An arginine stands out at this site on a Sphingomonadaceae peptidase C39 domain-containing protein. It sits in a loop just past a helix, and the starting nanobody surrounds it with hydrogen bonds. The structures here are computed, so read every effect on binding as a prediction rather than a measurement.

Target: METRRWHALVRKLAKHASTDDFTIDVERAEFASKPTIDRVFDWIDASLAQRKPVLVHLDGTLNHFSVVAGLTTTRLELFDSAGHKFVMRSSCGMKRGFHIIRPKALLRLAVRPR

Starting nanobody: QVQLVESGGGLVQAGGSLRLSCAASGFGFDIILMHWYRQAPGKEREWVAAIYRYGSSAHYADSVKGRFTISRDNAKNTVYLQMNSLKPEDTAVYYCNVSTEYFIIFGDDYWGQGTQVTVSA

This is the structural model for those sequences.
């Protein structure tokens, strides 16, 4: 799925899930240049520290869309209907042979009262 | 049984400093993430800072970066907020909150009474 179509789908779903009492905003990761995996992890960690779940495209060896809803120092904890419970941070990267985290596909959900 | 007790608020002039504390007790699980929120009169509660259990991963709202420092003492289940270079816009009731769930986004909704911070011009 192309990144542009992914963004459009997530924004459509967030709009449908919003109610009279709250809105769900979709925020994308903004990096000044191609980020390292550590920069990507910092963004994910910062998002979860605000209780914002992260929608991620795990490409490469896994090729799967998932939700990061928790973490440890070694893991990203997944809320995932396909049964993937976590990925090791050491298995994520930007190159072939890793679970590739596509920076341009990184989105987070922010719930805001109306 | 579960308690969050904030302290350390007060009245301070702009440019001044305060150190807030929040002691958490009565939790049956490790506290994974500790937060500070604040609420100014007539506004919604906003997130200020958070720190993960292992102390090395602290995160801040843009409005407080460089001025506020969060830290925690895991043995005491206590989180601290060192607030420097205070501005009148920092005037609010400050609340701590905690996450005990592996899935951080589904944290329990326990709130303390808050501690008032008032920054005069």
């Amino acid at each position: 799925m192309e990144t542009r179509r992914w963004h459009a789908l997530v924004r459509k779903l967030a709009k449908h899930a919003s109610t009279d009492d709250f809105t769900i905003d979709v925020e994308r990761a903004e990096f000044a240049s191609k980020p390292t995996i550590d920069r990507v992890f910092d963004w994910i960690d910062a998002s979860l520290a605000q209780r914002k779940p992260v929608l991620v495209h795990l490409d490469g060896t896994l090729n799967h869309f998932s939700v990061v809803a928790g973490l440890t120092t070694t893991r990203l904890e997944l809320f995932d209907s396909a049964g993937h419970k976590f990925v090791m941070r050491s298995s994520c990267g930007m190159k072939r042979g890793f679970h590739i985290i596509r920076p341009k596909a990184l989105l987070r959900l922010a719930v805001r009262p109306r | 049984q579960v308690q969050l007790v904030e302290s350390g608020g007060g009245l301070v002039q702009a440019g001044g400093s305060l150190r807030l504390s929040c002691a958490a007790s009565g939790f049956g699980f490790d506290i994974i993430l500790m937060h500070w929120y604040r609420q100014a009169p007539g506004k919604e509660r906003e997130w200020v800072a958070a720190i993960y259990r292992y102390g090395s991963s602290a995160h801040y709202a843009d409005s407080v970066k460089g001025r506020f420092t969060i830290s925690r003492d895991n043995a005491k289940n206590t989180v601290y907020l060192q607030m420097n270079s205070l501005k009148p816009e920092d005037t609010a009731v400050y609340y701590c909150n905690v996450s005990t769930e592996y899935f951080i986004i589904f944290g329990d909704d326990y709130w303390g009474q808050g501690t008032q911070v008032t920054v005069s011009a």

Numbering is sequential along each chain, with no antibody scheme. The nanobody's CDR1 and CDR2 meet the target helix around Ala49, while CDR3 covers that arginine, Arg51, and a hydrophobic patch at target Pro53, Ala69 and Phe79. All mutations are in the nanobody, each made on the incumbent, the best design so far.

## Mutant 1: position 102

Tyrosine 102 to lysine replaces a CDR3 ring resting on target Thr72. The mutant outperforms the start in silico and becomes the incumbent. The lysine only grazes target Ala69, Gly70, Leu71 and Glu77, but its positive charge may suit that glutamate.

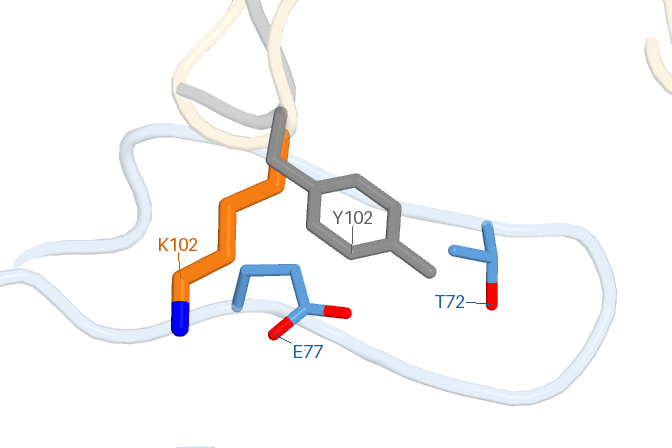
Tyrosine 102 (gray) to lysine (orange), with target Thr72 and Glu77 in blue. Throughout, dashed lines are the polar contacts of just the one model drawn; the text follows the consensus of the predictions, so the two can differ.

## Mutant 2: positions 54, 56, 59, 104

This combines tyrosine 54 to threonine, serine 56 to threonine and histidine 59 to serine in CDR2 with isoleucine 104 to lysine in CDR3. Tyr54 touches target Thr73, Ser56 has no stable partner, and His59 lies along the helix. Ile104 meets target Leu48 and pairs backbones with Ala69.

The predicted loss is large, and no reliable binding pose emerges. Reduced helix coverage or a charge in a hydrophobic spot could be responsible.

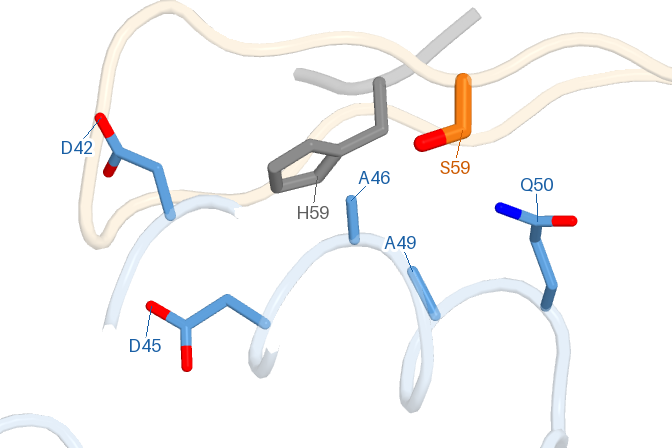
Histidine 59 to serine, with target Asp42, Asp45, Ala46, Ala49 and Gln50.

## Mutant 3: position 50

Alanine 50 to aspartate changes a CDR2 methyl group that sits against target Ala49. Predicted affinity is far lower, and the model cannot place the nanobody with confidence. This snug contact probably has neither room nor a partner for a carboxylate.

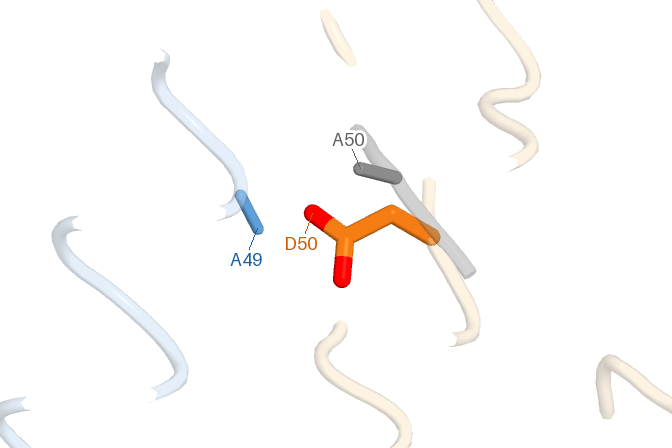
Alanine 50 to aspartate, beside target Ala49.

## Mutant 4: position 32

Isoleucine 32 to tyrosine enlarges a CDR1 residue with no consistent target contact. It underperforms badly in silico, leaving the pose uncertain. The contacts do not explain why.

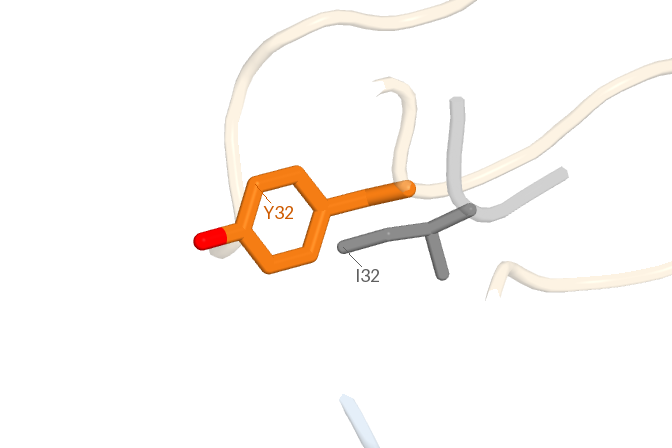
Isoleucine 32 to tyrosine, with no target residue near enough to draw.

## Mutant 5: positions 29, 107

Phenylalanine 29 to serine alters a CDR1 residue without a steady partner, while glycine 107 to tyrosine adds a ring where CDR3 brushes target Arg51. Predicted affinity is essentially unchanged, so the incumbent stays. Tyr107 now leans on the arginine, with no evident net benefit.

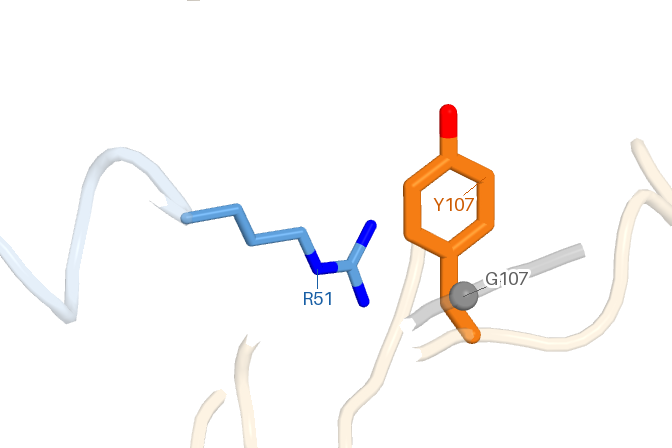
Glycine 107 to tyrosine, beside target Arg51.

## Mutant 6: positions 33, 52, 59, 107

The mutations are leucine 33 to glutamine, tyrosine 52 to leucine, histidine 59 to isoleucine and glycine 107 to valine. Leu33, Tyr52 and His59 cluster around target Ala49, with Tyr52 hydrogen bonding to the helix backbone, and Gly107 borders target Arg51.

By the model, this mutant is far less likely to bind, and it finds no convincing pose. Disruption of the helix contacts is a plausible cause.

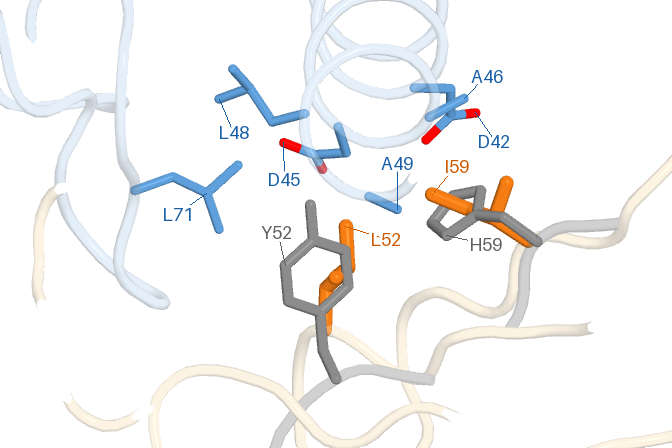
Tyrosine 52 to leucine and histidine 59 to isoleucine, near target Asp45, Ala46, Ala49 and Leu71.

## Mutant 7: positions 33, 52, 97, 103

Leucine 33 to tyrosine and tyrosine 52 to phenylalanine change the helix contacts, while asparagine 97 to proline and phenylalanine 103 to tyrosine change CDR3. Asn97 hydrogen bonds to target Arg51, and Phe103 covers target Ala69, Glu77, Leu78 and Phe79.

A steep predicted loss follows, without a dependable pose. Phe52 and Pro97 cannot make side-chain hydrogen bonds, which may matter, though neither is tested alone.

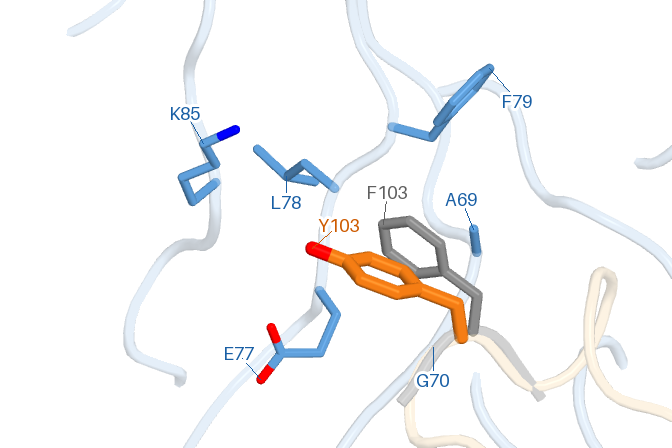
Phenylalanine 103 to tyrosine, near target Ala69, Glu77, Leu78 and Phe79.

## Mutant 8: positions 35, 59, 97, 103

Here histidine 35 to alanine joins histidine 59 to asparagine, asparagine 97 to glutamine and phenylalanine 103 to alanine. His35 hydrogen bonds to the backbone of target Ala49 and, like Asn97, contacts target Arg51. His59 covers the helix and Phe103 the patch.

Predicted affinity is much lower, and the placement is unresolved. The two alanines may remove too much contact surface.

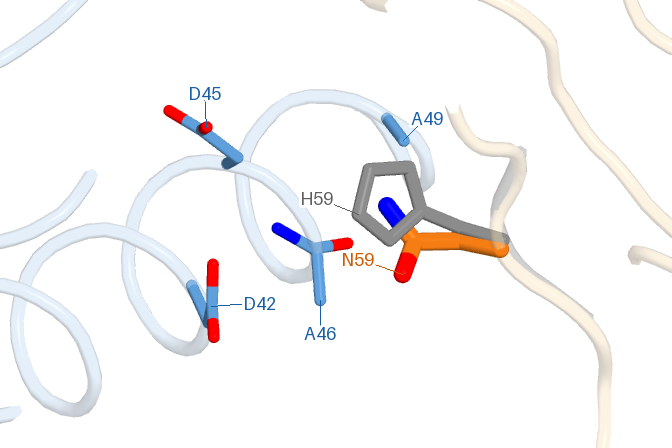
Histidine 59 to asparagine, overlaid on the earlier pose beside target Asp42, Asp45, Ala46 and Ala49.

## Mutant 9: positions 52, 56, 99, 105

This one carries tyrosine 52 to asparagine, serine 56 to methionine, serine 99 to histidine and isoleucine 105 to tyrosine. Tyr52 holds the helix, Ser56 has no regular contact, and Ser99 hydrogen bonds to target Arg51. Ile105 nestles against target Arg51, Pro53 and Ala69.

It strongly underperforms in silico and yields no trustworthy complex. Lost helix packing or crowding at the arginine could explain that.

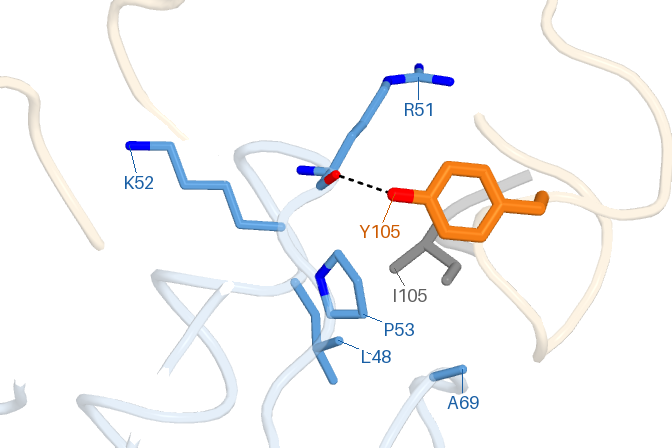
Isoleucine 105 to tyrosine, near target Arg51, Pro53 and Ala69.

## Mutant 10: positions 54, 105

Tyrosine 54 to glutamate changes the contact with target Thr73, and isoleucine 105 to phenylalanine changes the one with target Arg51, Pro53 and Ala69. The result is a predicted loss.

Glu54 hydrogen bonds to the threonine, while Phe105 reaches target Phe79 but gives up the arginine and its backbone bond to target Ala69. Nanobody Leu33, Val98 and Phe103 also lose contacts, which may outweigh gains at Lys102 and Ile104.

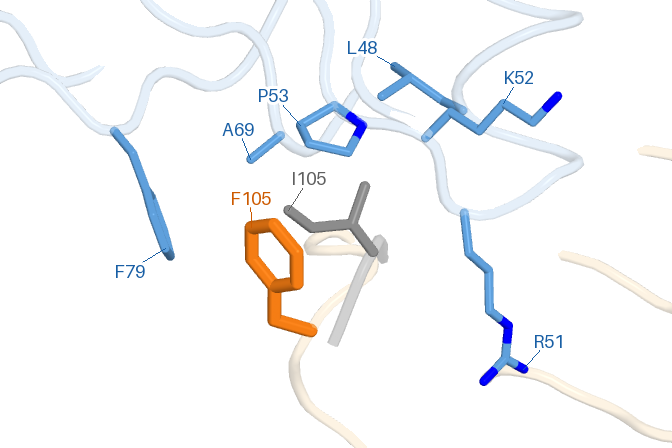
Isoleucine 105 to phenylalanine, near target Arg51, Pro53, Ala69 and Phe79.

## Mutant 11: positions 103, 107

Phenylalanine 103 to isoleucine replaces the ring against target Phe79, and glycine 107 to aspartate puts an acid near target Arg51. The model rates binding far less likely and settles on no clear pose. A branched side chain may cover the patch poorly, although the aspartate could equally be responsible.

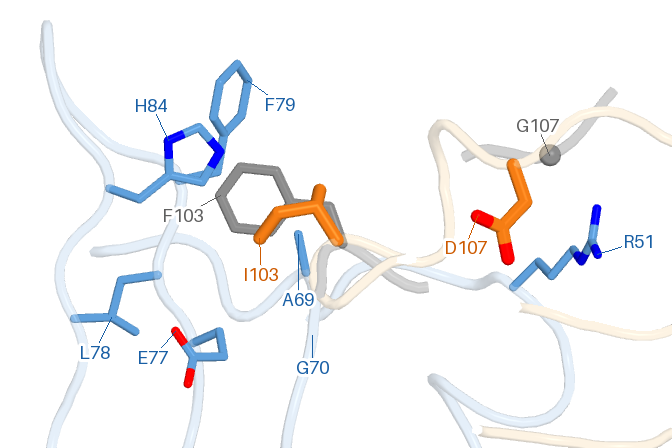
Phenylalanine 103 to isoleucine and glycine 107 to aspartate, with target Arg51, Ala69, Glu77 and Phe79.

## Mutant 12: positions 52, 107

Tyrosine 52 to asparagine shortens a helix contact, and glycine 107 to arginine adds a long side chain by target Arg51. Predicted affinity falls sharply, with no credible pose. Both the missing ring and repulsion between arginines are reasonable suspects.

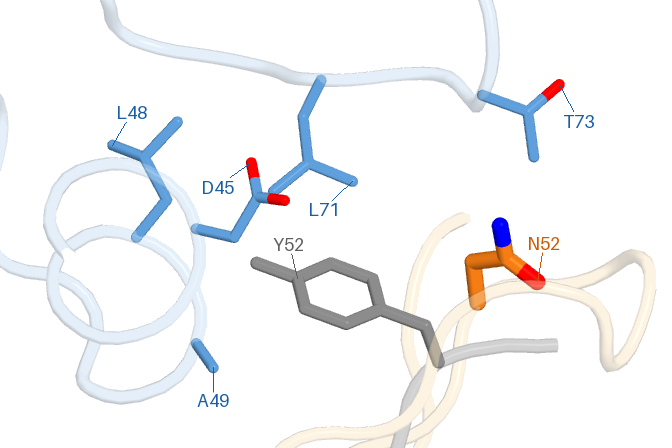
Tyrosine 52 to asparagine, near target Asp45, Ala49 and Leu71.

## Mutant 13: position 107

Glycine 107 to tyrosine, at the edge of target Arg51, now appears alone. It brings a large predicted loss and an uncertain pose. Since the same mutation is neutral alongside Ser29 in mutant 5, a simple clash is a poor explanation. Either context matters or the prediction is unstable here.

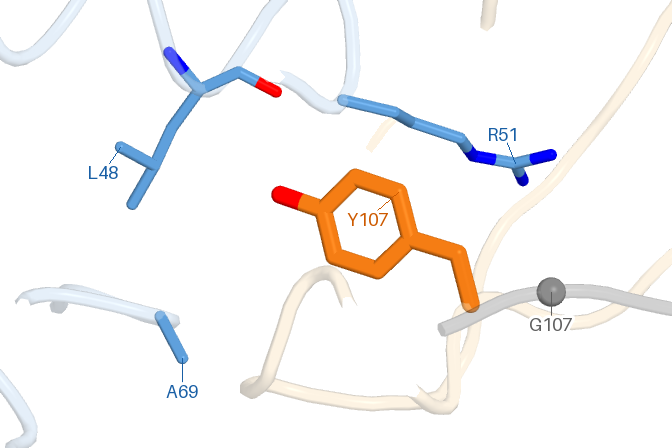
Glycine 107 to tyrosine, overlaid on the earlier pose with target Leu48, Arg51 and Ala69.

## Mutant 14: positions 34, 54

Methionine 34 to tyrosine changes a CDR1 residue without stable target contact, and tyrosine 54 to glutamate again replaces the ring on target Thr73. Predicted affinity is higher, and both mutations join Lys102 in the incumbent.

Tyr34 still has no steady partner, Glu54 only skims the threonine, and framework Trp47 loses contact with target Ala49. These contacts leave the gain unexplained.

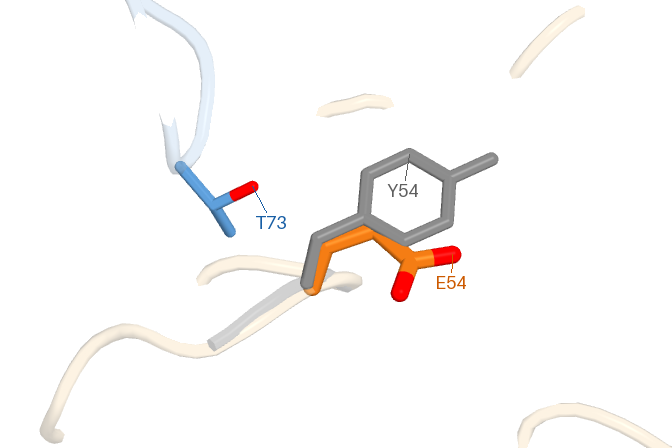
Tyrosine 54 to glutamate, beside target Thr73.

## Mutant 15: positions 52, 56, 99, 105

The set is tyrosine 52 to serine, serine 56 to glycine, serine 99 to glutamate and isoleucine 105 to threonine. Tyr52 lies on the helix, Ser56 now brushes target Asp45, and Ser99 and Ile105 both contact target Arg51.

The mutant underperforms heavily in silico, and no firm pose results. Smaller residues at 52 and 105 probably sacrifice packing that an acid near the arginine cannot replace.

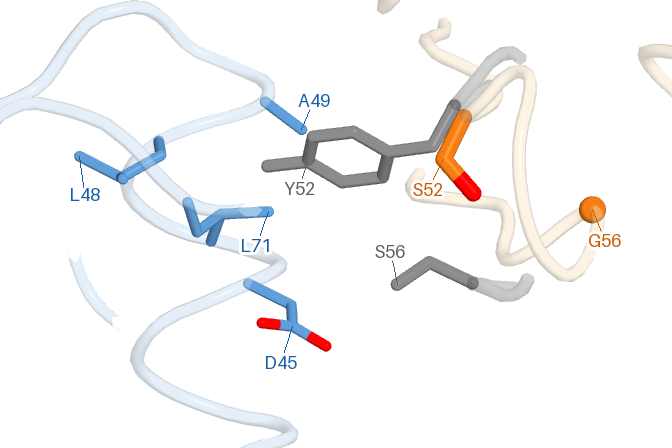
Tyrosine 52 to serine and serine 56 to glycine, overlaid on the earlier pose with target Asp45, Leu48, Ala49 and Leu71.

## Mutant 16: positions 32, 33, 55, 105

Isoleucine 32 to tyrosine comes with leucine 33 to valine, glycine 55 to serine and isoleucine 105 to phenylalanine. Ile32 has no steady contact, Leu33 touches target Ala49, Gly55 grazes target Thr73, and Ile105 spans target Arg51, Pro53 and Ala69.

This is a predicted gain, and all four are kept. Tyr32 and Val33 both meet target Leu71, Ser55 remains peripheral, and Phe105 trades the arginine for target Phe79. Framework Tyr37 gains a hydrogen bond to target Arg51, while Tyr52 loses its bond to target Ala49. Tyr32 and Phe105 both appear in earlier losses, so their surroundings probably matter. Perhaps the smaller Val33 makes room for Tyr32.

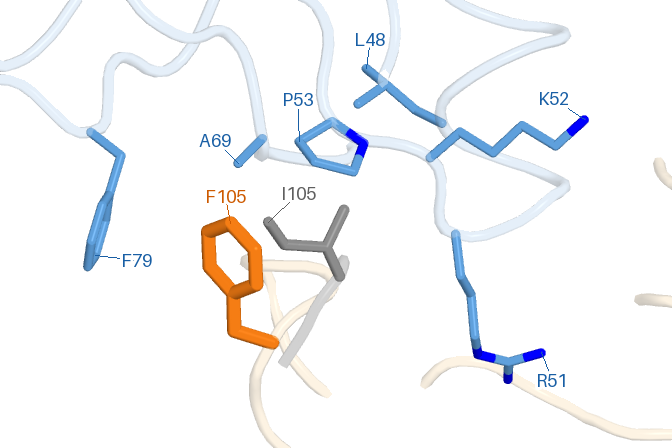
Isoleucine 105 to phenylalanine, with target Leu48, Arg51, Lys52, Pro53, Ala69 and Phe79.

## The resulting design

Mutant 16 is the overall best and far outperforms the start in silico, with a moderately confident interface. It carries Tyr32, Val33, Tyr34, Glu54, Ser55, Lys102 and Phe105.

Final nanobody: QVQLVESGGGLVQAGGSLRLSCAASGFGFDIYVYHWYRQAPGKEREWVAAIYRESSSAHYADSVKGRFTISRDNAKNTVYLQMNSLKPEDTAVYYCNVSTEKFIFFGDDYWGQGTQVTVSA

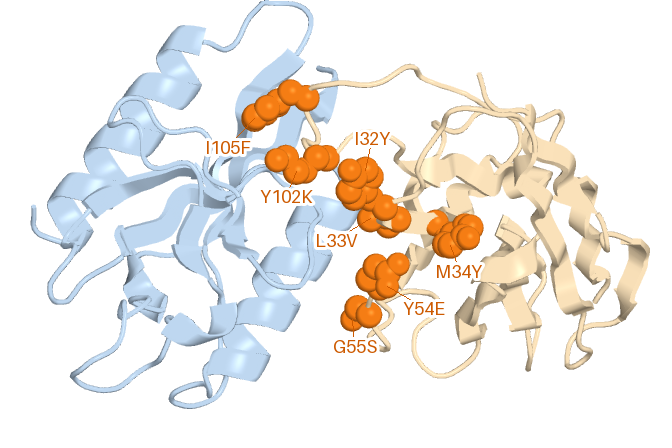
The final complex, with the target pale blue, the nanobody pale orange and mutated side chains as orange spheres.

Along the target helix, the predictions favor keeping nanobody His35, Tyr52 and His59, rings that offer both packing and polarity, with a small, uncharged residue at 50. They favor neutral hydrogen-bond partners for target Arg51, here Tyr37 and Asn97. The hydrophobic patch suits nanobody Phe103, Ile104 and Phe105, with Lys102 forming a salt bridge to target Glu77 and the Tyr32 and Val33 pair covering target Leu71.

The predictions argue against aspartate at 50 and against tyrosine introduced alone at 32 or 107. Every mutant replacing Tyr52, His59 or Phe103 also shows a large predicted loss, so these are best left in place, although none is changed in isolation.